The target is the BH0861 protein, or possibly one domain of it.

Target sequence: MMDVNINPKRQVSQVGDMVSTENDHLYVIVKDEDERAFPYHLVCLRTFTVIQSYDELPTDDELEEDIGETISAVFSHHDANITLNER

Starting binder sequence: GYLKINVPEFLSRISNLTMTDQKTGETKIFDYTGKIVSPLIHAEVLKPFLFSFIPEGEDEEELVKVEEDKNGNAYLVIDKDTYYKNEPIQKFLQ

Predicted starting complex, target first:
């Protein structure tokens, strides 16, 4: 568990922020610079599928509604490194 | 000069990912079962992962970019000097 706490969770504040959930699922927020209507995308890192798209950075409430799970922590790329592993 | 990585080909080799807390070193493994549905979005996901290895104070957006060709293929485009001087990035990309 990356975050064992009683502290308020940090909100998503920038592109590249990652979100973990109570069920140990991981998501990332990305931006498609060419998209005008809904350029921000919530991507599930297990499936690499877009869960929802937004016109601005989503709030914690929007994220929990769209994911269907409670958010446990938010990480920036300064907080965590991701490594992609081959079989 | 730049190095180009074909994102669908790169991700096709991946079976899981590891998230490491930078302060504590604690790690957690997440399953990856991804489908290559949107190469551009997949490439945009990889950018912040690479940014985590670039020292603060550098212009990460100038060093790592995403390109799409007219056939819909997506590429990570990385400054060659940055790649060869940055062992964590080399390991990330193989």
């Amino acid at each position: 568990m990356m975050d064992v706490n009683i502290n308020p969770k940090r909100q998503v504040s920038q592109v590249g922020d990652m979100v973990s959930t109570e069920n140990d699922h991981l998501y990332v927020i990305v931006k498609d610079e060419d998209e005008r209507a809904f350029p921000y995308h919530l991507v599930c890192l297990r499936t690499f599928t877009v869960i929802q798209s937004y016109d601005e950075l989503p709030t914690d409430d929007e994220l929990e509604e769209d994911i269907g799970e409670t958010i446990s922590a938010v990480f920036s790329h300064h907080d965590a490194n991701i490594t992609l592993n081959e079989r | 000069g730049y190095l180009k990585i074909n994102v669908p080909e790169f991700l096709s080799r991946i079976s899981n990912l590891t998230m490491t807390d930078q302060k504590t070193g604690e790690t957690k493994i997440f399953d990856y079962t991804g489908k290559i549905v949107s190469p551009l979005i997949h490439a945009e996901v990889l950018k912040p992962f690479l940014f985590s290895f670039i020292p603060e104070g550098e212009d990460e957006e100038e060093l790592v970019k995403v390109e799409e060709d007219k056939n819909g293929n997506a590429y990570l485009v990385i400054d060659k000097d940055t790649y060869y001087k940055n062992e964590p990035i080399q390991k990330f990309l193989q």

The site comprises the target's strand from Ala80 to Glu86, a neighbouring nonpolar surface including Leu26, Val28, Val30 and Phe48, and the surrounding loops. The 94-residue minibinder pairs its second strand with that strand and lays its second helix across the surface. All structures and binding changes here are computed from predicted interfaces, not measured. Each design modifies the incumbent, the best design so far.

## Design 1

Q: What does F51N, in the binder's second helix, do?

A: Predicted binding is about unchanged, so the start remains the incumbent. Phenylalanine rests against target His77, while asparagine finds no lasting partner. That contact may be dispensable, or offset by a new salt bridge from binder Lys47 to target Asp34.

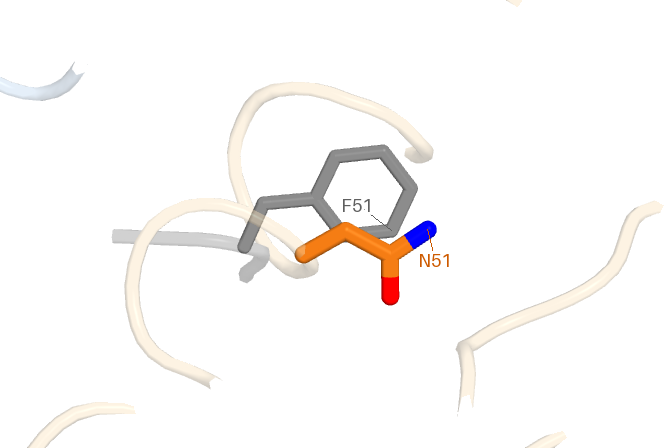
F51N, with the old binder overlaid on the new pose, the old side chain gray and the new orange; target residues, otherwise blue, are too distant to appear. The close-ups each come from a single predicted structure, whose polar contacts are dashed; the text follows the consensus of the predictions, so the two can differ.

## Design 2

Q: How does V45L, in the same helix, fare?

A: The modelled interaction gets weaker. Valine fits against target Val28, Val30, Val43 and Phe48; leucine reaches target Leu45 but loses Val30 and Val43. This patch seems to suit the more compact side chain.

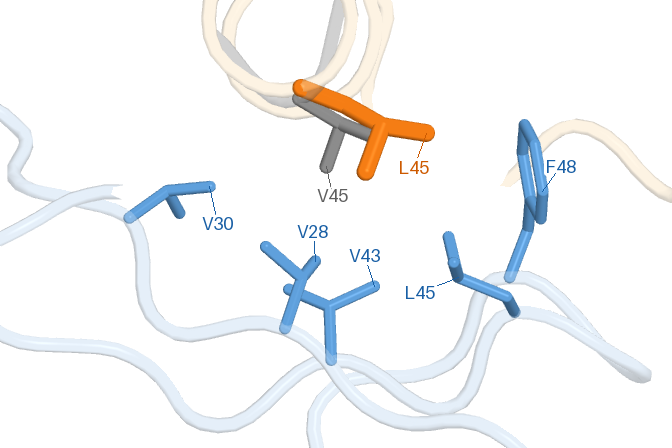
V45L among target Val28, Val30, Val43, Leu45 and Phe48.

## Design 3

Q: What about I41F in the second helix with F92I in the fourth?

A: Predicted affinity stays about level, and neither is kept. Binder position 41 trades target His41 for Thr49, while position 92 adds target Ile82 to its Leu84 contact. These hydrophobic swaps could each be neutral or could cancel.

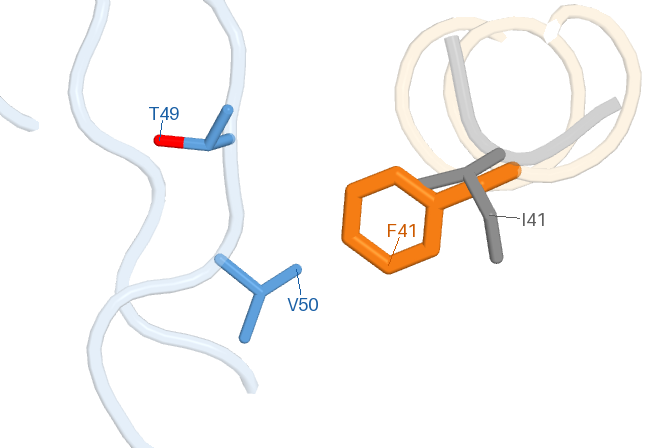
I41F overlaid near target Thr49 and Val50.

## Design 4

Q: What follows from M19L, in the binder's second strand?

A: Predicted binding is improved, and M19L is carried forward. Both side chains touch target Phe75, Ala80 and Ile82, but leucine meets Met18 in place of Leu26. Being branched and less flexible, it may settle more readily into this hydrophobic spot.

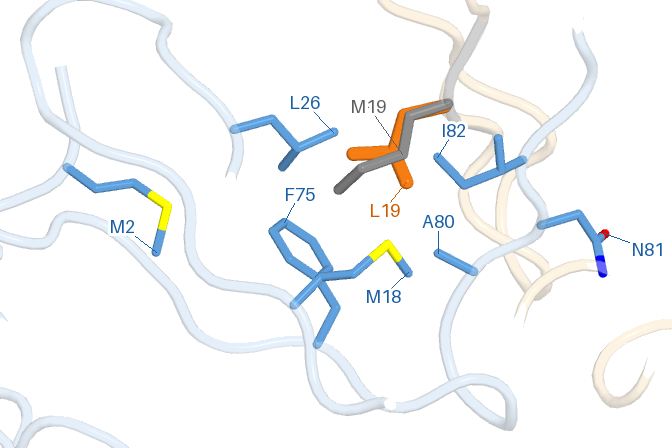
M19L with target Met18, Leu26, Phe75, Ala80 and Ile82.

## Design 5

Q: How does the loop substitution V37L compare?

A: It is expected to hurt. Valine has no stable target contact, and leucine only grazes target Thr49. The contacts offer no clear explanation.

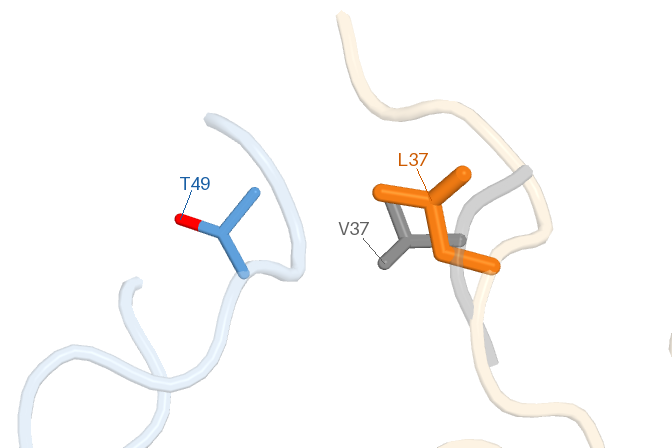
V37L beside target Thr49.

## Design 6

Q: What happens with T20S, in the second strand?

A: Predicted affinity is lower. Both residues form a backbone hydrogen bond with target Asn81. Threonine's branched side chain favors strand geometry, so serine may support the pairing less well.

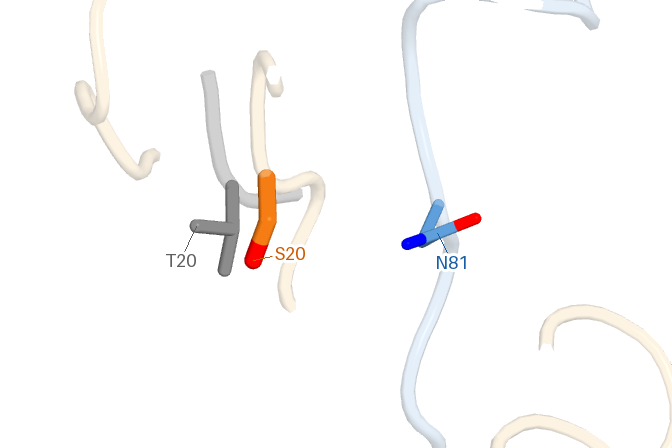
T20S beside target Asn81.

## Design 7

Q: What is the effect of F30Y, in the binder's third strand?

A: The modelled interaction gets stronger, and F30Y joins the incumbent. The ring still lies against target Asp24 and Leu26 and now reaches His25. Tyrosine's hydroxyl plausibly suits this partly polar edge.

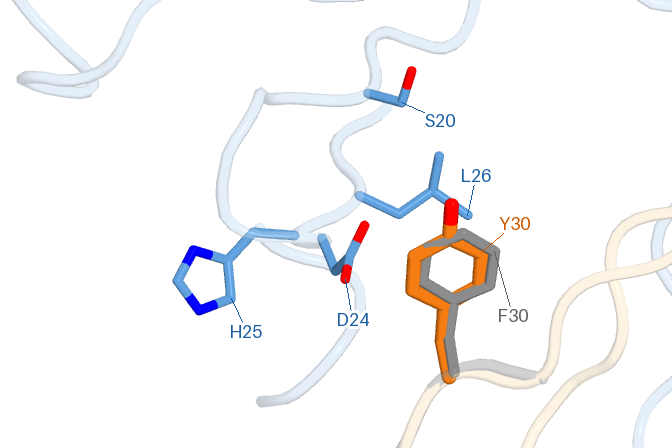
F30Y with target Ser20, Asp24, His25 and Leu26.

## Design 8

Q: How do K28A in the third strand and S52H in the second helix fare together?

A: Predicted binding is reduced. Alanine gives up lysine's salt bridge to target Asp24. Histidine replaces serine's hydrogen bond to target Asn81 with bonds to the backbone of His77 and Ala80. The lost charge pair may be responsible, but neither substitution is tested alone.

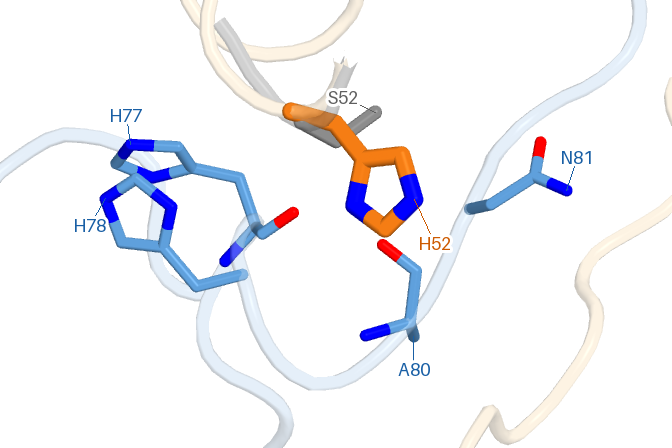
S52H with target His77, His78, Ala80 and Asn81.

## Design 9

Q: What do F51S and F53Q, both in the second helix, do?

A: The modelled interaction gets much weaker. Serine loses touch with target His77, and glutamine hydrogen-bonds to target Asn81 where a ring previously packs. Since F51N is tolerated, removing the second ring or both may be the problem, though serine need not behave like asparagine.

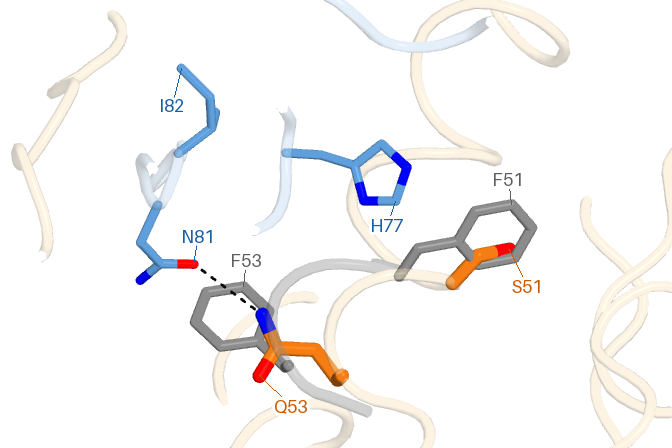
F51S and F53Q with target His77, Asn81 and Ile82.

## Design 10

Q: What if F51S is paired with nearby F49L?

A: Predicted affinity is far lower. Binder position 49 shifts from target Leu45 and Ile82 to Val28 and Val30, and position 51 again loses target His77. Leucine may not span the space phenylalanine fills, although its share of the effect is unknown.

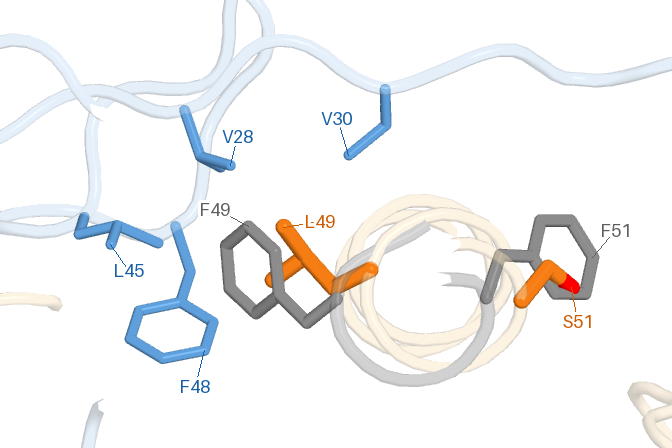
F49L and F51S overlaid near target Val28, Val30, Leu45 and Phe48.

## Design 11

Q: How does I41W, in the second helix, compare?

A: Predicted binding is reduced. Isoleucine contacts target His41 and Val50, whereas tryptophan lies against Thr49. Its bulky double ring probably cannot occupy the same space.

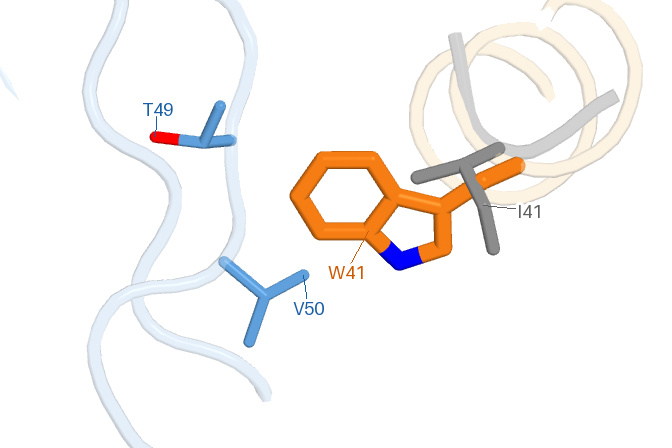
I41W overlaid near target Thr49 and Val50.

## Design 12

Q: What does F49Y do in that helix?

A: This substitution is expected to hurt. Like leucine, tyrosine leaves target Leu45 and Ile82 for Val28 and Val30. The original nonpolar niche may accommodate a hydroxyl poorly.

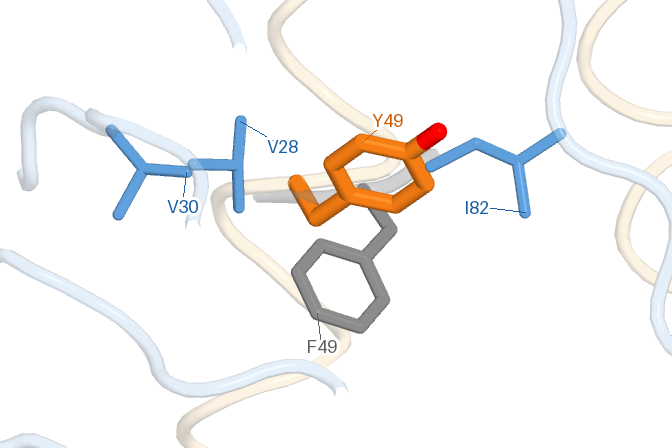
F49Y overlaid near target Val28, Val30 and Ile82.

## Design 13

Q: What results from N16T with L17S, in the second strand?

A: Predicted binding is greatly reduced. Threonine keeps the hydrogen bonds to target Asn85 but loses the packing there. Serine only brushes target Ile82 and Leu84, which leucine covers. Losing that hydrophobic contact is a likely cause, though the substitutions are not separated.

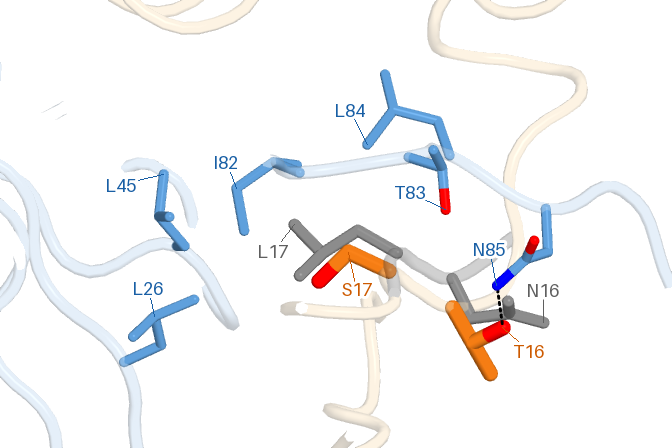
N16T and L17S with target Ile82, Thr83, Leu84 and Asn85.

## Design 14

Q: How does E60Y, in a binder loop, fare?

A: The modelled interaction gets weaker. Tyrosine leans on target His77, which glutamate hardly reaches, but backbone-directed hydrogen bonds to target Arg46 and Phe48 disappear elsewhere. The local gain may come at the expense of overall fit.

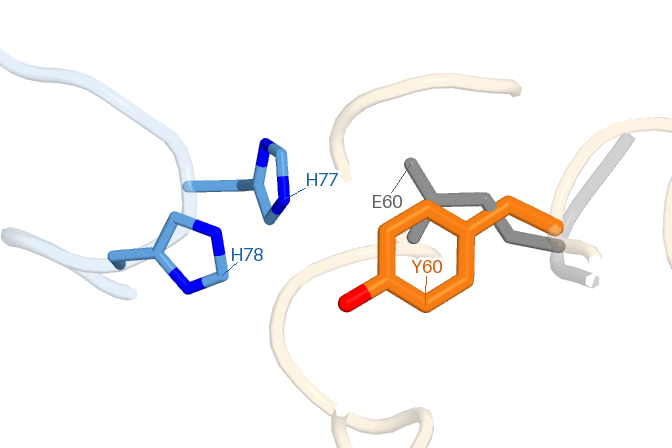
E60Y beside target His77 and His78.

## Design 15

Q: And E60D, at the same position?

A: Predicted binding is essentially unchanged, and the incumbent stays. Both acidic residues only skim target His77, so shortening the side chain probably matters little.

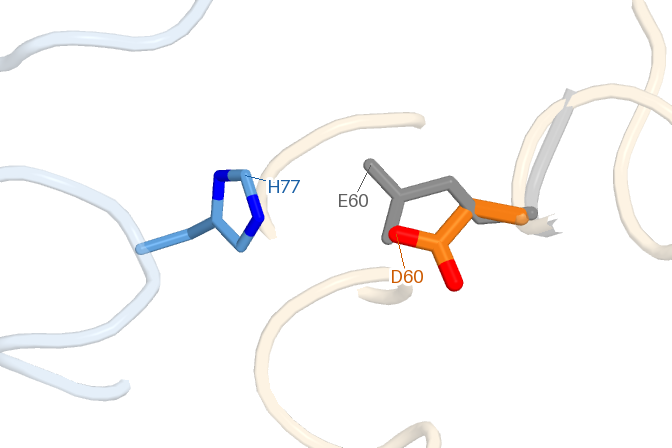
E60D beside target His77.

## Design 16

Q: What happens with D31N, in the third strand?

A: Predicted affinity is much lower. Aspartate lightly touches target Leu45 and Arg46, while asparagine sits against Arg46. Elsewhere, binder Glu44 comes close to the like-charged target Asp32. That repulsion and a lost attraction to target Arg46 may contribute, but the contacts do not fully explain so large a drop.

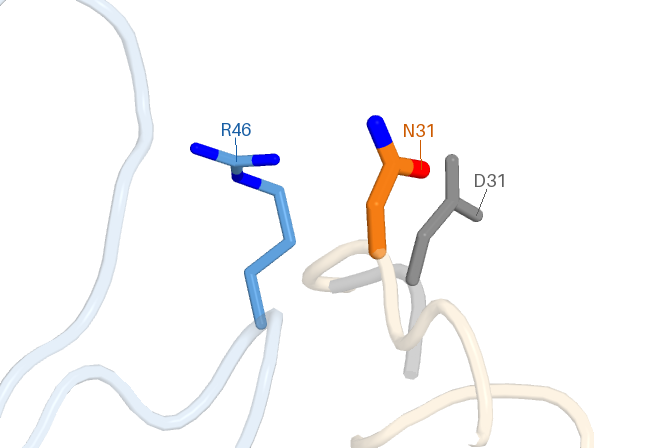
D31N beside target Arg46.

## Design 17

Q: What do Q22K in a loop and L40R in the second helix do together?

A: Predicted affinity is higher, and both are kept. Lysine preserves glutamine's contacts along target His77 to Asn81 and adds His78. Leucine scarcely reaches target Asp32, whereas arginine forms salt bridges with both Asp32 and Asp34. Charge pairing is a plausible reason, but the gain belongs to the pair.

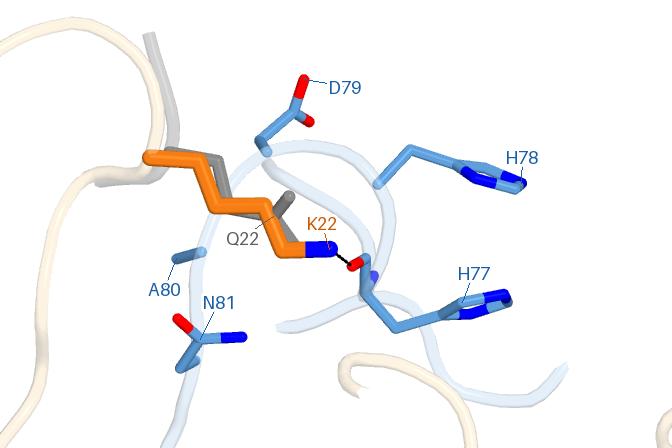
Q22K with target His77, His78, Asp79, Ala80 and Asn81.

## What the target wants

The best design carries M19L, Q22K, F30Y and L40R, and its predicted binding is far better than the start's.

Final sequence: GYLKINVPEFLSRISNLTLTDKKTGETKIYDYTGKIVSPRIHAEVLKPFLFSFIPEGEDEEELVKVEEDKNGNAYLVIDKDTYYKNEPIQKFLQ

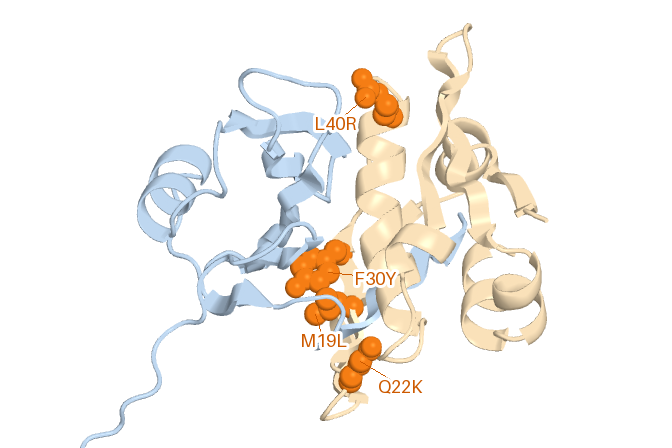
The final complex, with the target pale blue, the binder pale orange and side chains that differ from the start as orange spheres.

The predictions favor a binder strand paired with target Asn81 to Asn85, with leucines at binder positions 17 and 19 covering nonpolar residues and threonine at 20. In the binder's second helix, they favor compact Val45 and aromatic, nonpolar Phe49. Around this core they favor complementary polar groups: binder Tyr30 and Lys28 near target Asp24, and binder Arg40 facing target Asp32 and Asp34, accompanied by binder Lys22.

On the binder, the predictions argue against leucine at 37 or 45, tryptophan at 41, tyrosine at 49 or 60, and asparagine in place of Asp31. Paired substitutions also warn against making position 17 small and polar, or removing the Phe51 ring together with that of Phe49 or Phe53.